# Mutations in a minibinder against a Campylobacter metallo-beta-lactamase domain-containing protein

The target is a metallo-beta-lactamase domain-containing protein from Campylobacter.

Target sequence: MKKSLLSLALFCTLAFCADDEVVSKQNDQVWIGAMGGCKLYVFSLKTTDAPVDKLIAKDEAQKELVANTKNLPNKHNVMFAKCDDYTALIDSGYEDSLEVLKYDLQTFGKIKPEDLTYVIITHAHPDHIGGLIDGGKKTFKNAKLFIDEKEWDYWMKGKDERTKEILSLYKDDKSFFDHKKPLFDGALKIMAIPAYGHTPGHNMISFESDNDKIIFIADLLHVLAVQEVEPSISITYDIDPAQAAKTREKVLDGLEDETTKIVGAHMPYKSPITLPE

Starting binder sequence: MSKELALKFVAKAKELLGVPGKFDKIVVIYLETEDGEYLLVDLDYKGKFYQYEFQLNESNDPDDKDASFWSQDK

Predicted complex (target, then binder):
Amino acid sequence: MKKSLLSLALFCTLAFCADDEVVSKQNDQVWIGAMGGCKLYVFSLKTTDAPVDKLIAKDEAQKELVANTKNLPNKHNVMFAKCDDYTALIDSGYEDSLEVLKYDLQTFGKIKPEDLTYVIITHAHPDHIGGLIDGGKKTFKNAKLFIDEKEWDYWMKGKDERTKEILSLYKDDKSFFDHKKPLFDGALKIMAIPAYGHTPGHNMISFESDNDKIIFIADLLHVLAVQEVEPSISITYDIDPAQAAKTREKVLDGLEDETTKIVGAHMPYKSPITLPE
Amino acid sequence: MSKELALKFVAKAKELLGVPGKFDKIVVIYLETEDGEYLLVDLDYKGKFYQYEFQLNESNDPDDKDASFWSQDK
Repeated sequence: MKKSLLSLALFCTLAFCADDEVVSKQNDQVWIGAMGGCKLYVFSLKTTDAPVDKLIAKDEAQKELVANTKNLPNKHNVMFAKCDDYTALIDSGYEDSLEVLKYDLQTFGKIKPEDLTYVIITHAHPDHIGGLIDGGKKTFKNAKLFIDEKEWDYWMKGKDERTKEILSLYKDDKSFFDHKKPLFDGALKIMAIPAYGHTPGHNMISFESDNDKIIFIADLLHVLAVQEVEPSISITYDIDPAQAAKTREKVLDGLEDETTKIVGAHMPYKSPITLPE
Repeated sequence: MSKELALKFVAKAKELLGVPGKFDKIVVIYLETEDGEYLLVDLDYKGKFYQYEFQLNESNDPDDKDASFWSQDK
């Protein structure tokens, strides 16, 4: 009798100790804040080397700057706003980061892809639209897509068949930016800001409520440590490097007050920062 | 975050969910936000995802915390 009870207790103890696998981790892929009654998120979908070898240095001073500047790796960032009456995703990453994007939306955003109300596209390079397609279908089947008309027209008239395929999934559920007003009603003011040059219809997205302001600068810059020092240095990814440089110079000059924070799509940081660093 | 603290919050999340048997996967995530520190307990159970979010404070006692709850089919 006593031996049987002891054996049973040992078996039950071992069974309970072995029942569940627990994985513990520190978050390193999301920033979460609040603005205008909404939650704001930055999702860092991957980390890559800064594309220093793609910079266009034109004179010896610029070449020296590039050669002597140390650069942190880039995080590839997208933004997400969760409000009481809508959800908005700003860019979607590469196609091969879609599972990371879905994980972040589920785990931190607490939504399914079908619960997304809006998707806002800063420009239609592959690393910004890749999450819009899942197995040949809309990832975000209930979302309305917002994009600049210049961006839409450029890619739809162009020769990049993959980009046309992805954008065409949303052709019946899209709107073009109205740059004169917030995209949506509410205390959080989300604005599309023309920032042309990197692509013909490249936009930044600003988030503002009361005295708080964040700008998602998208691809205004790709190598922060170099391009904040010398904004005239463009990159081979730019469709119009000269216009991109002028846009970058204008935007960075407008940030001198150090109160507006930024998030870049290709930045060393997931968190909003002020410039200069 | 210690393993001991994580397991206390897991036990609380299991208690709150109140389902029998083995979980497919349990993930504990320590999360710093602009509004505070949180601990997420993600529970995969029979094809469904459940999450409890606990706001951490100085006590770090699961019984002293309000929990936010969310779930979806996987």

All structures and binding outcomes here are predicted by computation, and none is measured.

## Along the binder's strands

The first variant changes binder Val28 to Met in the first strand, where its backbone hydrogen-bonds to target Val23 and Lys25. Computed binding is essentially unchanged, and the parent sequence stands. Methionine keeps the pairing and also reaches target Val22 and Ser24, which suggests that the backbone matters more here than added side-chain contact.

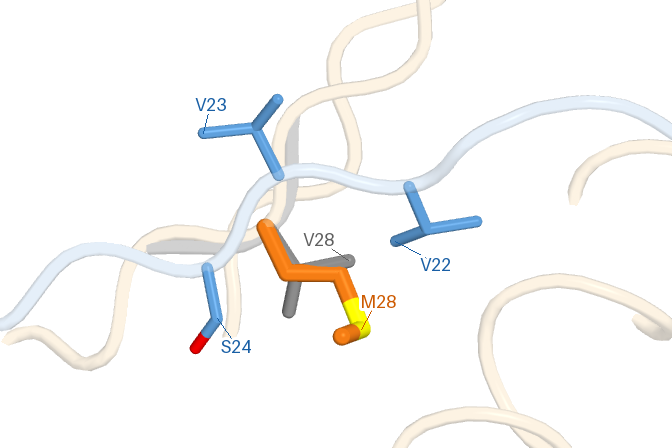
Val28 to Met near target Val22, Val23 and Ser24, with the old side chain gray, the new one orange and target residues blue. Throughout, dashed lines are the polar contacts of just the one model drawn; the description keeps to bonds found in a majority of the models.

Binder Leu40, in the second strand, rests against target Phe108. With Leu40 to Phe, the design is far less likely to bind, by the model, and the mutation is dropped. The complex can no longer be placed reliably, perhaps because a rigid ring does not fit the space leucine fills.

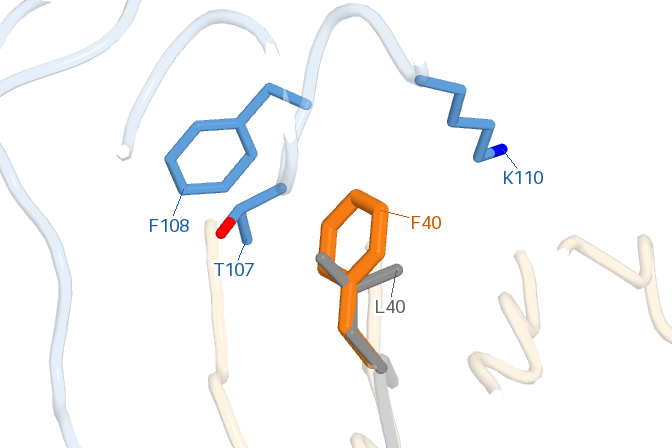
Leu40 to Phe, with target Thr107, Phe108 and Lys110.

Gln51 to Asp alters a third-strand binder residue that hydrogen-bonds to target Lys110 and the backbone of Thr107. This variant comes out far behind in the prediction and is discarded. Aspartate only grazes both partners, while binder Phe49 and Trp70 lose side-chain contact with target Gln106, and binder Glu53 loses its salt bridge to Lys110. Aspartate is probably too short, and it cannot donate a side-chain hydrogen bond to a backbone carbonyl.

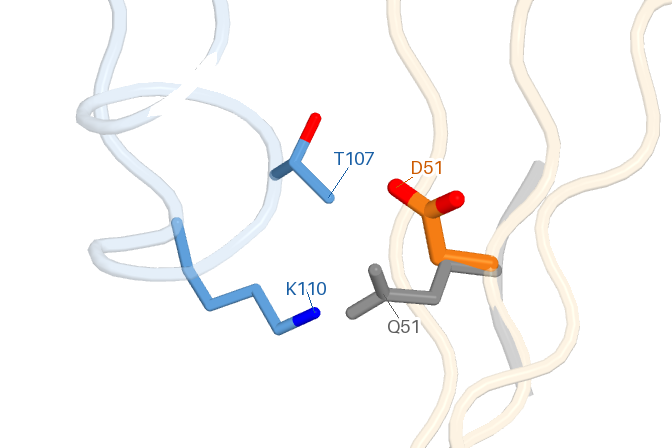
Gln51 to Asp, with target Thr107 and Lys110.

Binder Lys25, in the first strand, only brushes target Glu21. Reversing its charge with Lys25 to Glu leaves computed binding about level, so lysine stays. Glutamate finds no lasting partner, although binder Val10 now meets target Val22. The position seems too peripheral for charge to matter much.

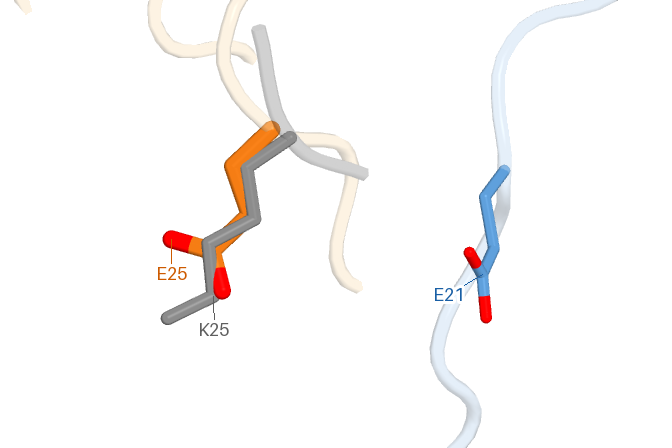
Binder Lys25 to Glu, with target Glu21.

In the third strand, binder Phe49 lies against Gln106 of a target helix. Phe49 to Leu gives a poorer predicted binder and is not kept. Leucine still touches Gln106, and binder Val28 gains contact with target Ser24, so the contacts do not explain the decline. A flat ring may suit this spot better than a branched chain.

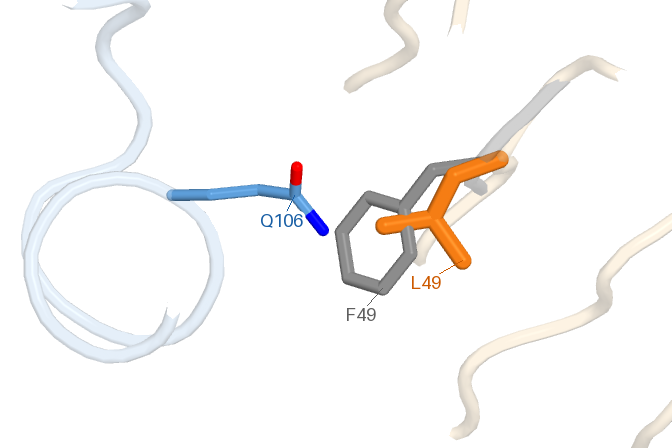
Phe49 to Leu, with target Gln106.

## Around target Asp20 and Val22

Ile26 to Val shortens a first-strand binder residue that touches target Asp20 and Val22 and pairs through its backbone with Glu21 and Val23. The prediction hardly moves, and isoleucine is retained. Valine keeps only the Val22 contact, suggesting that this end of the strand can loosen at little cost.

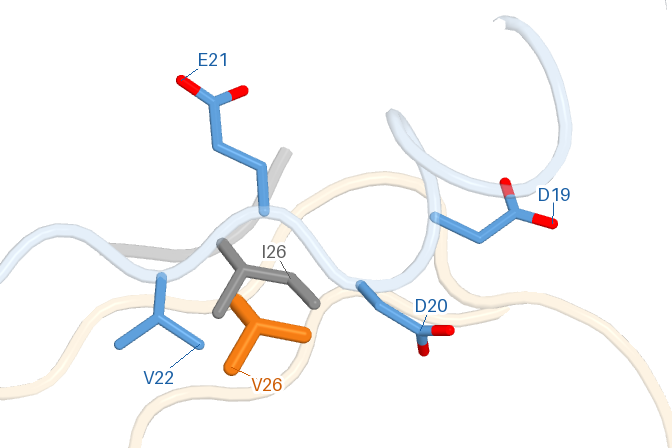
Ile26 to Val, with target Asp19, Asp20, Glu21 and Val22.

Binder Phe23, in a loop, leans on target Asp20 and makes a backbone hydrogen bond to it. Phe23 to Met is computed to be neutral, leaving the parent sequence in place. The hydrogen bond survives without the side-chain contact, so the ring probably gains little from lying beside an acidic residue.

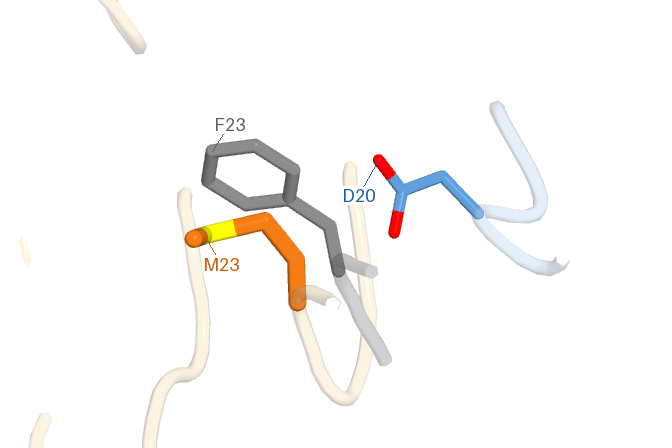
Phe23 to Met, with target Asp20.

Leu7 to Phe enlarges a residue of the binder's first helix that has only glancing contact with target Val22. The variant is about as likely to bind, by the model, and is set aside. The ring merely skims target Phe16, apparently burying too little surface to help.

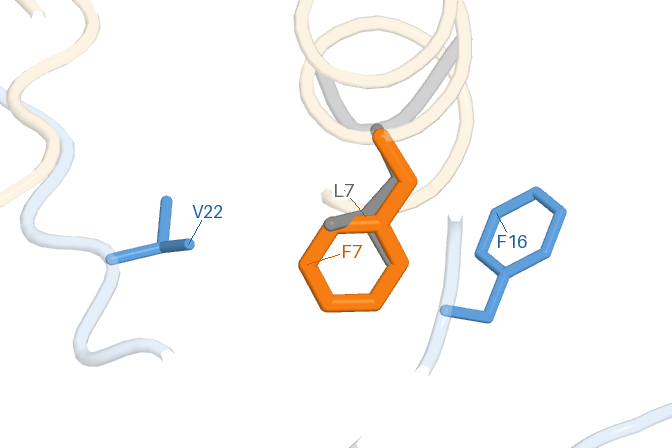
Leu7 to Phe, with target Phe16 and Val22.

## Facing the target's helix

Binder Ile29, in the first strand, touches target Lys25 and Asn27 as well as the helix residue Phe108. Computed binding goes down with Ile29 to Val, so isoleucine remains. Valine holds only Phe108. Isoleucine's extra carbon likely helps fill the space between the target's strand and helix.

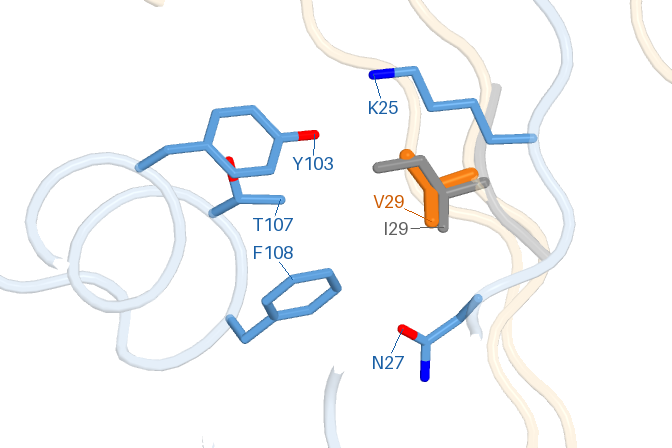
Ile29 to Val, with target Lys25, Asn27, Tyr103, Thr107 and Phe108.

Phe49 to Tyr adds a hydroxyl to the binder ring that lies against target Gln106. It comes out even in the prediction and is not adopted. Tyrosine keeps that contact. Together with the leucine variant, this points to a preference for an aromatic ring, with no benefit from the hydroxyl.

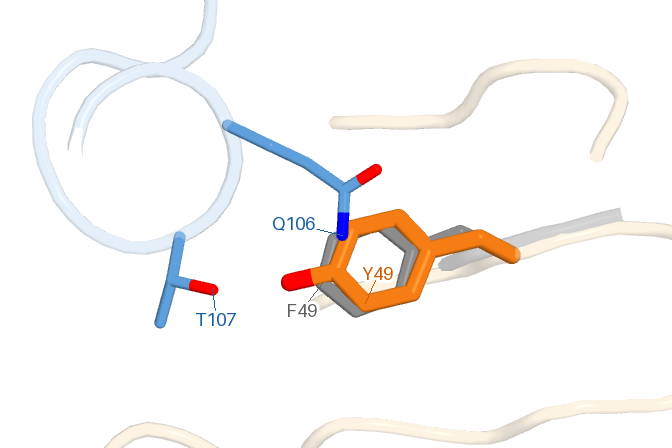
Phe49 to Tyr, with target Gln106 and Thr107.

## The ends of the binder's first strand

Binder Thr33 sits against target Ile32 near the end of the strand. Thr33 to Phe is computed to be strongly unfavorable and is rejected. The ring still meets Ile32, but the binder settles in a different position, and its Glu34 loses both backbone pairing with Ile32 and contact with target Gly33. The added bulk probably pushes the chains out of alignment.

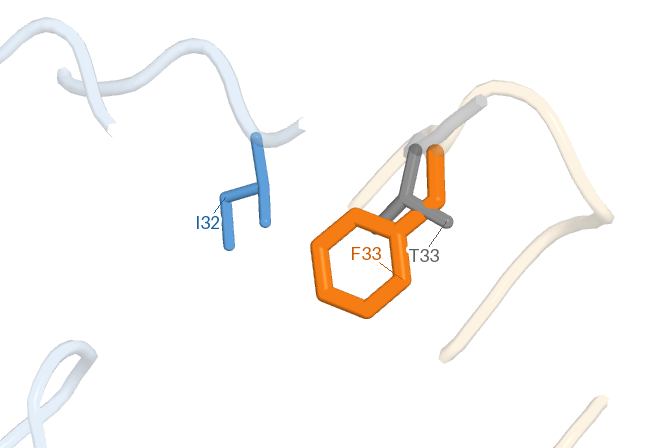
Thr33 to Phe, with target Ile32 and the old binder superimposed on the new pose.

The adjacent binder loop residue, Glu34, hydrogen-bonds to target Trp31, touches Trp31 and Gly33, and pairs with the Ile32 backbone. Glu34 to Asp yields a poorer predicted binder, and glutamate stays. Aspartate retains only the Gly33 contact, although binder Val28 picks up target Ser24. Since the charge is the same, the loss likely reflects shorter reach.

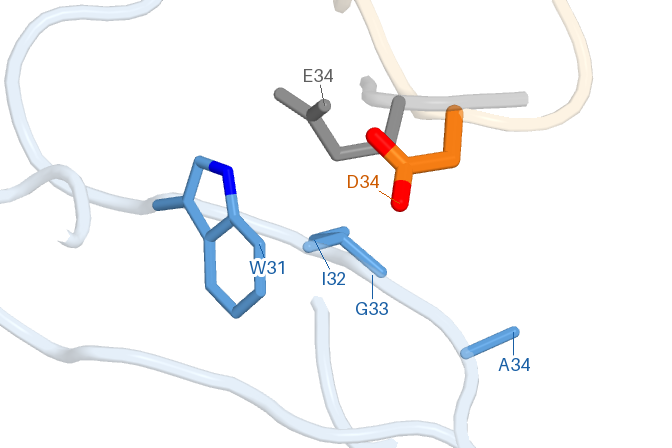
Glu34 to Asp, with target Trp31, Ile32, Gly33 and Ala34.

Phe23 to Leu revisits the binder loop residue that touches and hydrogen-bonds to target Asp20. Computed binding holds roughly steady, and the parent sequence is unchanged. Leucine makes only faint contact with Asp20, so even the backbone hydrogen bond appears dispensable.

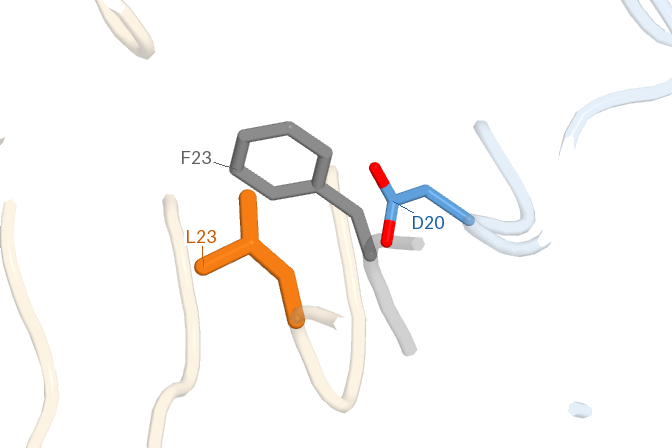
Phe23 to Leu, with target Asp20.

## Near target Ser24 and Asn27

Binder Ala6, in the first helix, has no persistent contact with the target. Ala6 to Glu comes out ahead in the prediction and enters the parent sequence. Glutamate hydrogen-bonds to target Ser24, while binder Val27 takes over from Ile29 against target Lys25. The longer polar side chain plausibly ties the binder's helix to a hydroxyl that alanine cannot reach.

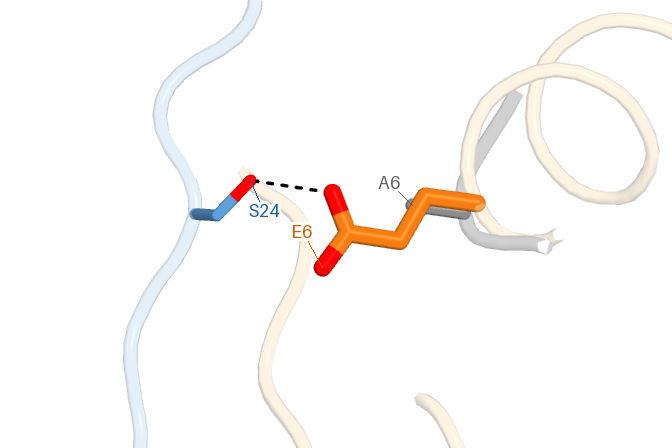
Ala6 to Glu, with target Ser24.

In this parent sequence, binder Leu31 of the first strand touches target Asn27, Ile32 and Phe108. With Leu31 to Ser, the design is more likely to bind, by the model, and serine is carried forward alongside Glu6. It trades those contacts for a hydrogen bond to Asn27. A small hydroxyl may suit the asparagine amide better than a bulky nonpolar group does.

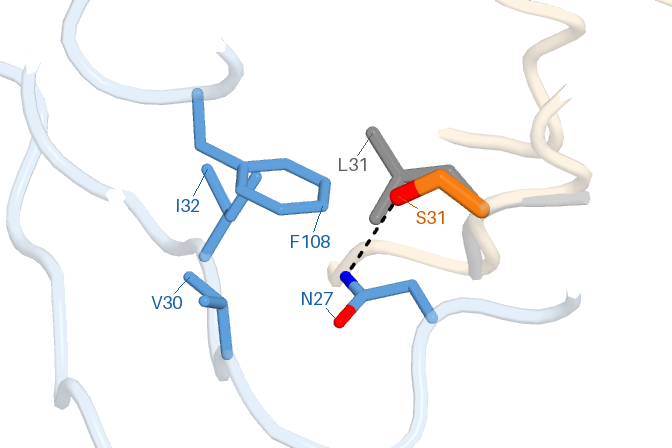
Leu31 to Ser, with target Asn27, Val30, Ile32 and Phe108.

## The binder's fourth strand

Binder Gln72 hydrogen-bonds to target Gln106 and lies against both it and Lys112. Computed binding goes up with Gln72 to Phe, which joins the parent sequence. The ring keeps both neighbors without the hydrogen bond, and binder Phe49 loses contact with Gln106. Covering the nonpolar stems of glutamine and lysine may be worth more than an exposed hydrogen bond.

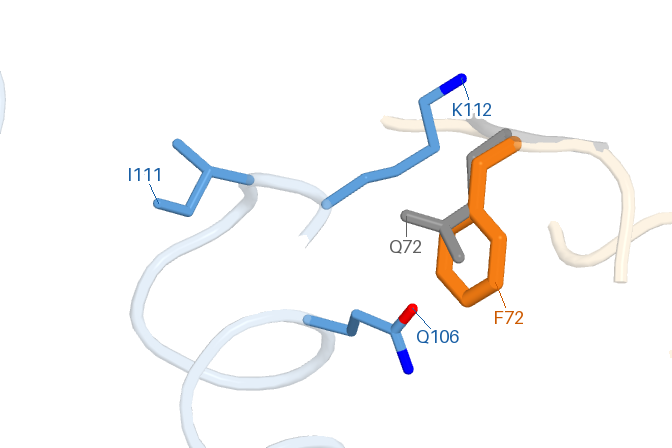
Gln72 to Phe, with target Gln106, Ile111 and Lys112.

Binder Trp70 now hydrogen-bonds to the backbone of target Gln106 and spreads across Lys110, Ile111 and Lys112. Trp70 to Asp makes a much poorer predicted binder, so tryptophan is kept. Aspartate touches only Lys110, and the binder moves on the target. A negative charge near the lysines apparently cannot replace the indole's broad surface and hydrogen-bond donor.

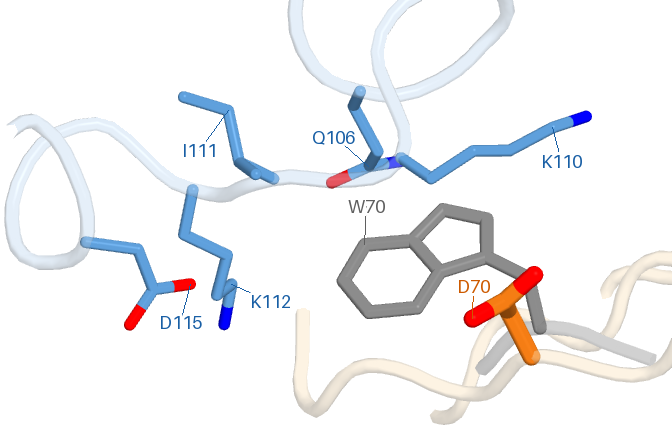
Trp70 to Asp, with target Gln106, Lys110, Ile111, Lys112 and Asp115.

## What the predictions favor at this interface

The best design combines Ala6 to Glu, Leu31 to Ser and Gln72 to Phe. It is a much better predicted binder than the starting sequence, and its interface is modelled with confidence.

Final binder sequence: MSKELELKFVAKAKELLGVPGKFDKIVVIYSETEDGEYLLVDLDYKGKFYQYEFQLNESNDPDDKDASFWSFDK

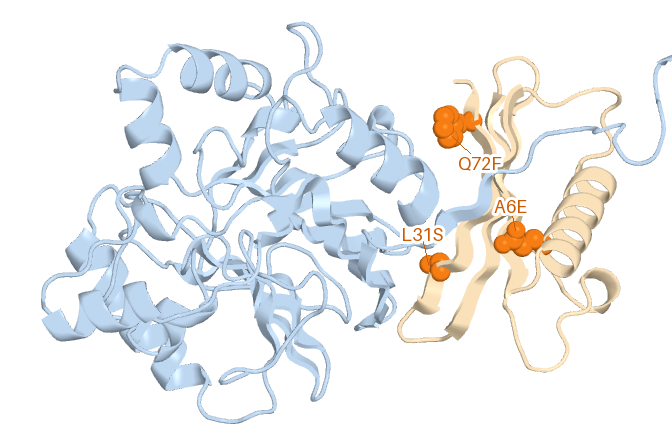
The final complex, with the target pale blue, the binder pale orange and the side chains that differ from the start as orange spheres.

The predictions favor a binder strand that pairs with the backbone of target Val23, Lys25 and Asn27, through binder Val28 and Tyr30. Along this stretch they favor polar side chains of suitable length: binder Glu6 for target Ser24, Ser31 for Asn27, and Glu34 for Trp31.

At target Phe108, they favor aliphatic residues of the existing size, binder Ile29 and Leu40. From target Gln106 to Lys112, they favor aromatic rings at binder positions 70 and 72, with Gln51 supplying hydrogen bonds. A ring is also preferred at position 49, though that comparison predates Phe72. Binder positions 7, 23, 25, 26 and 28 tolerate the mutations tried, without predicted gain.

The changes to avoid, by the model, are bulky rings at binder positions 33 and 40, shorter side chains at 29 and 34, and aspartate at 51 or 70, despite the nearby target lysines.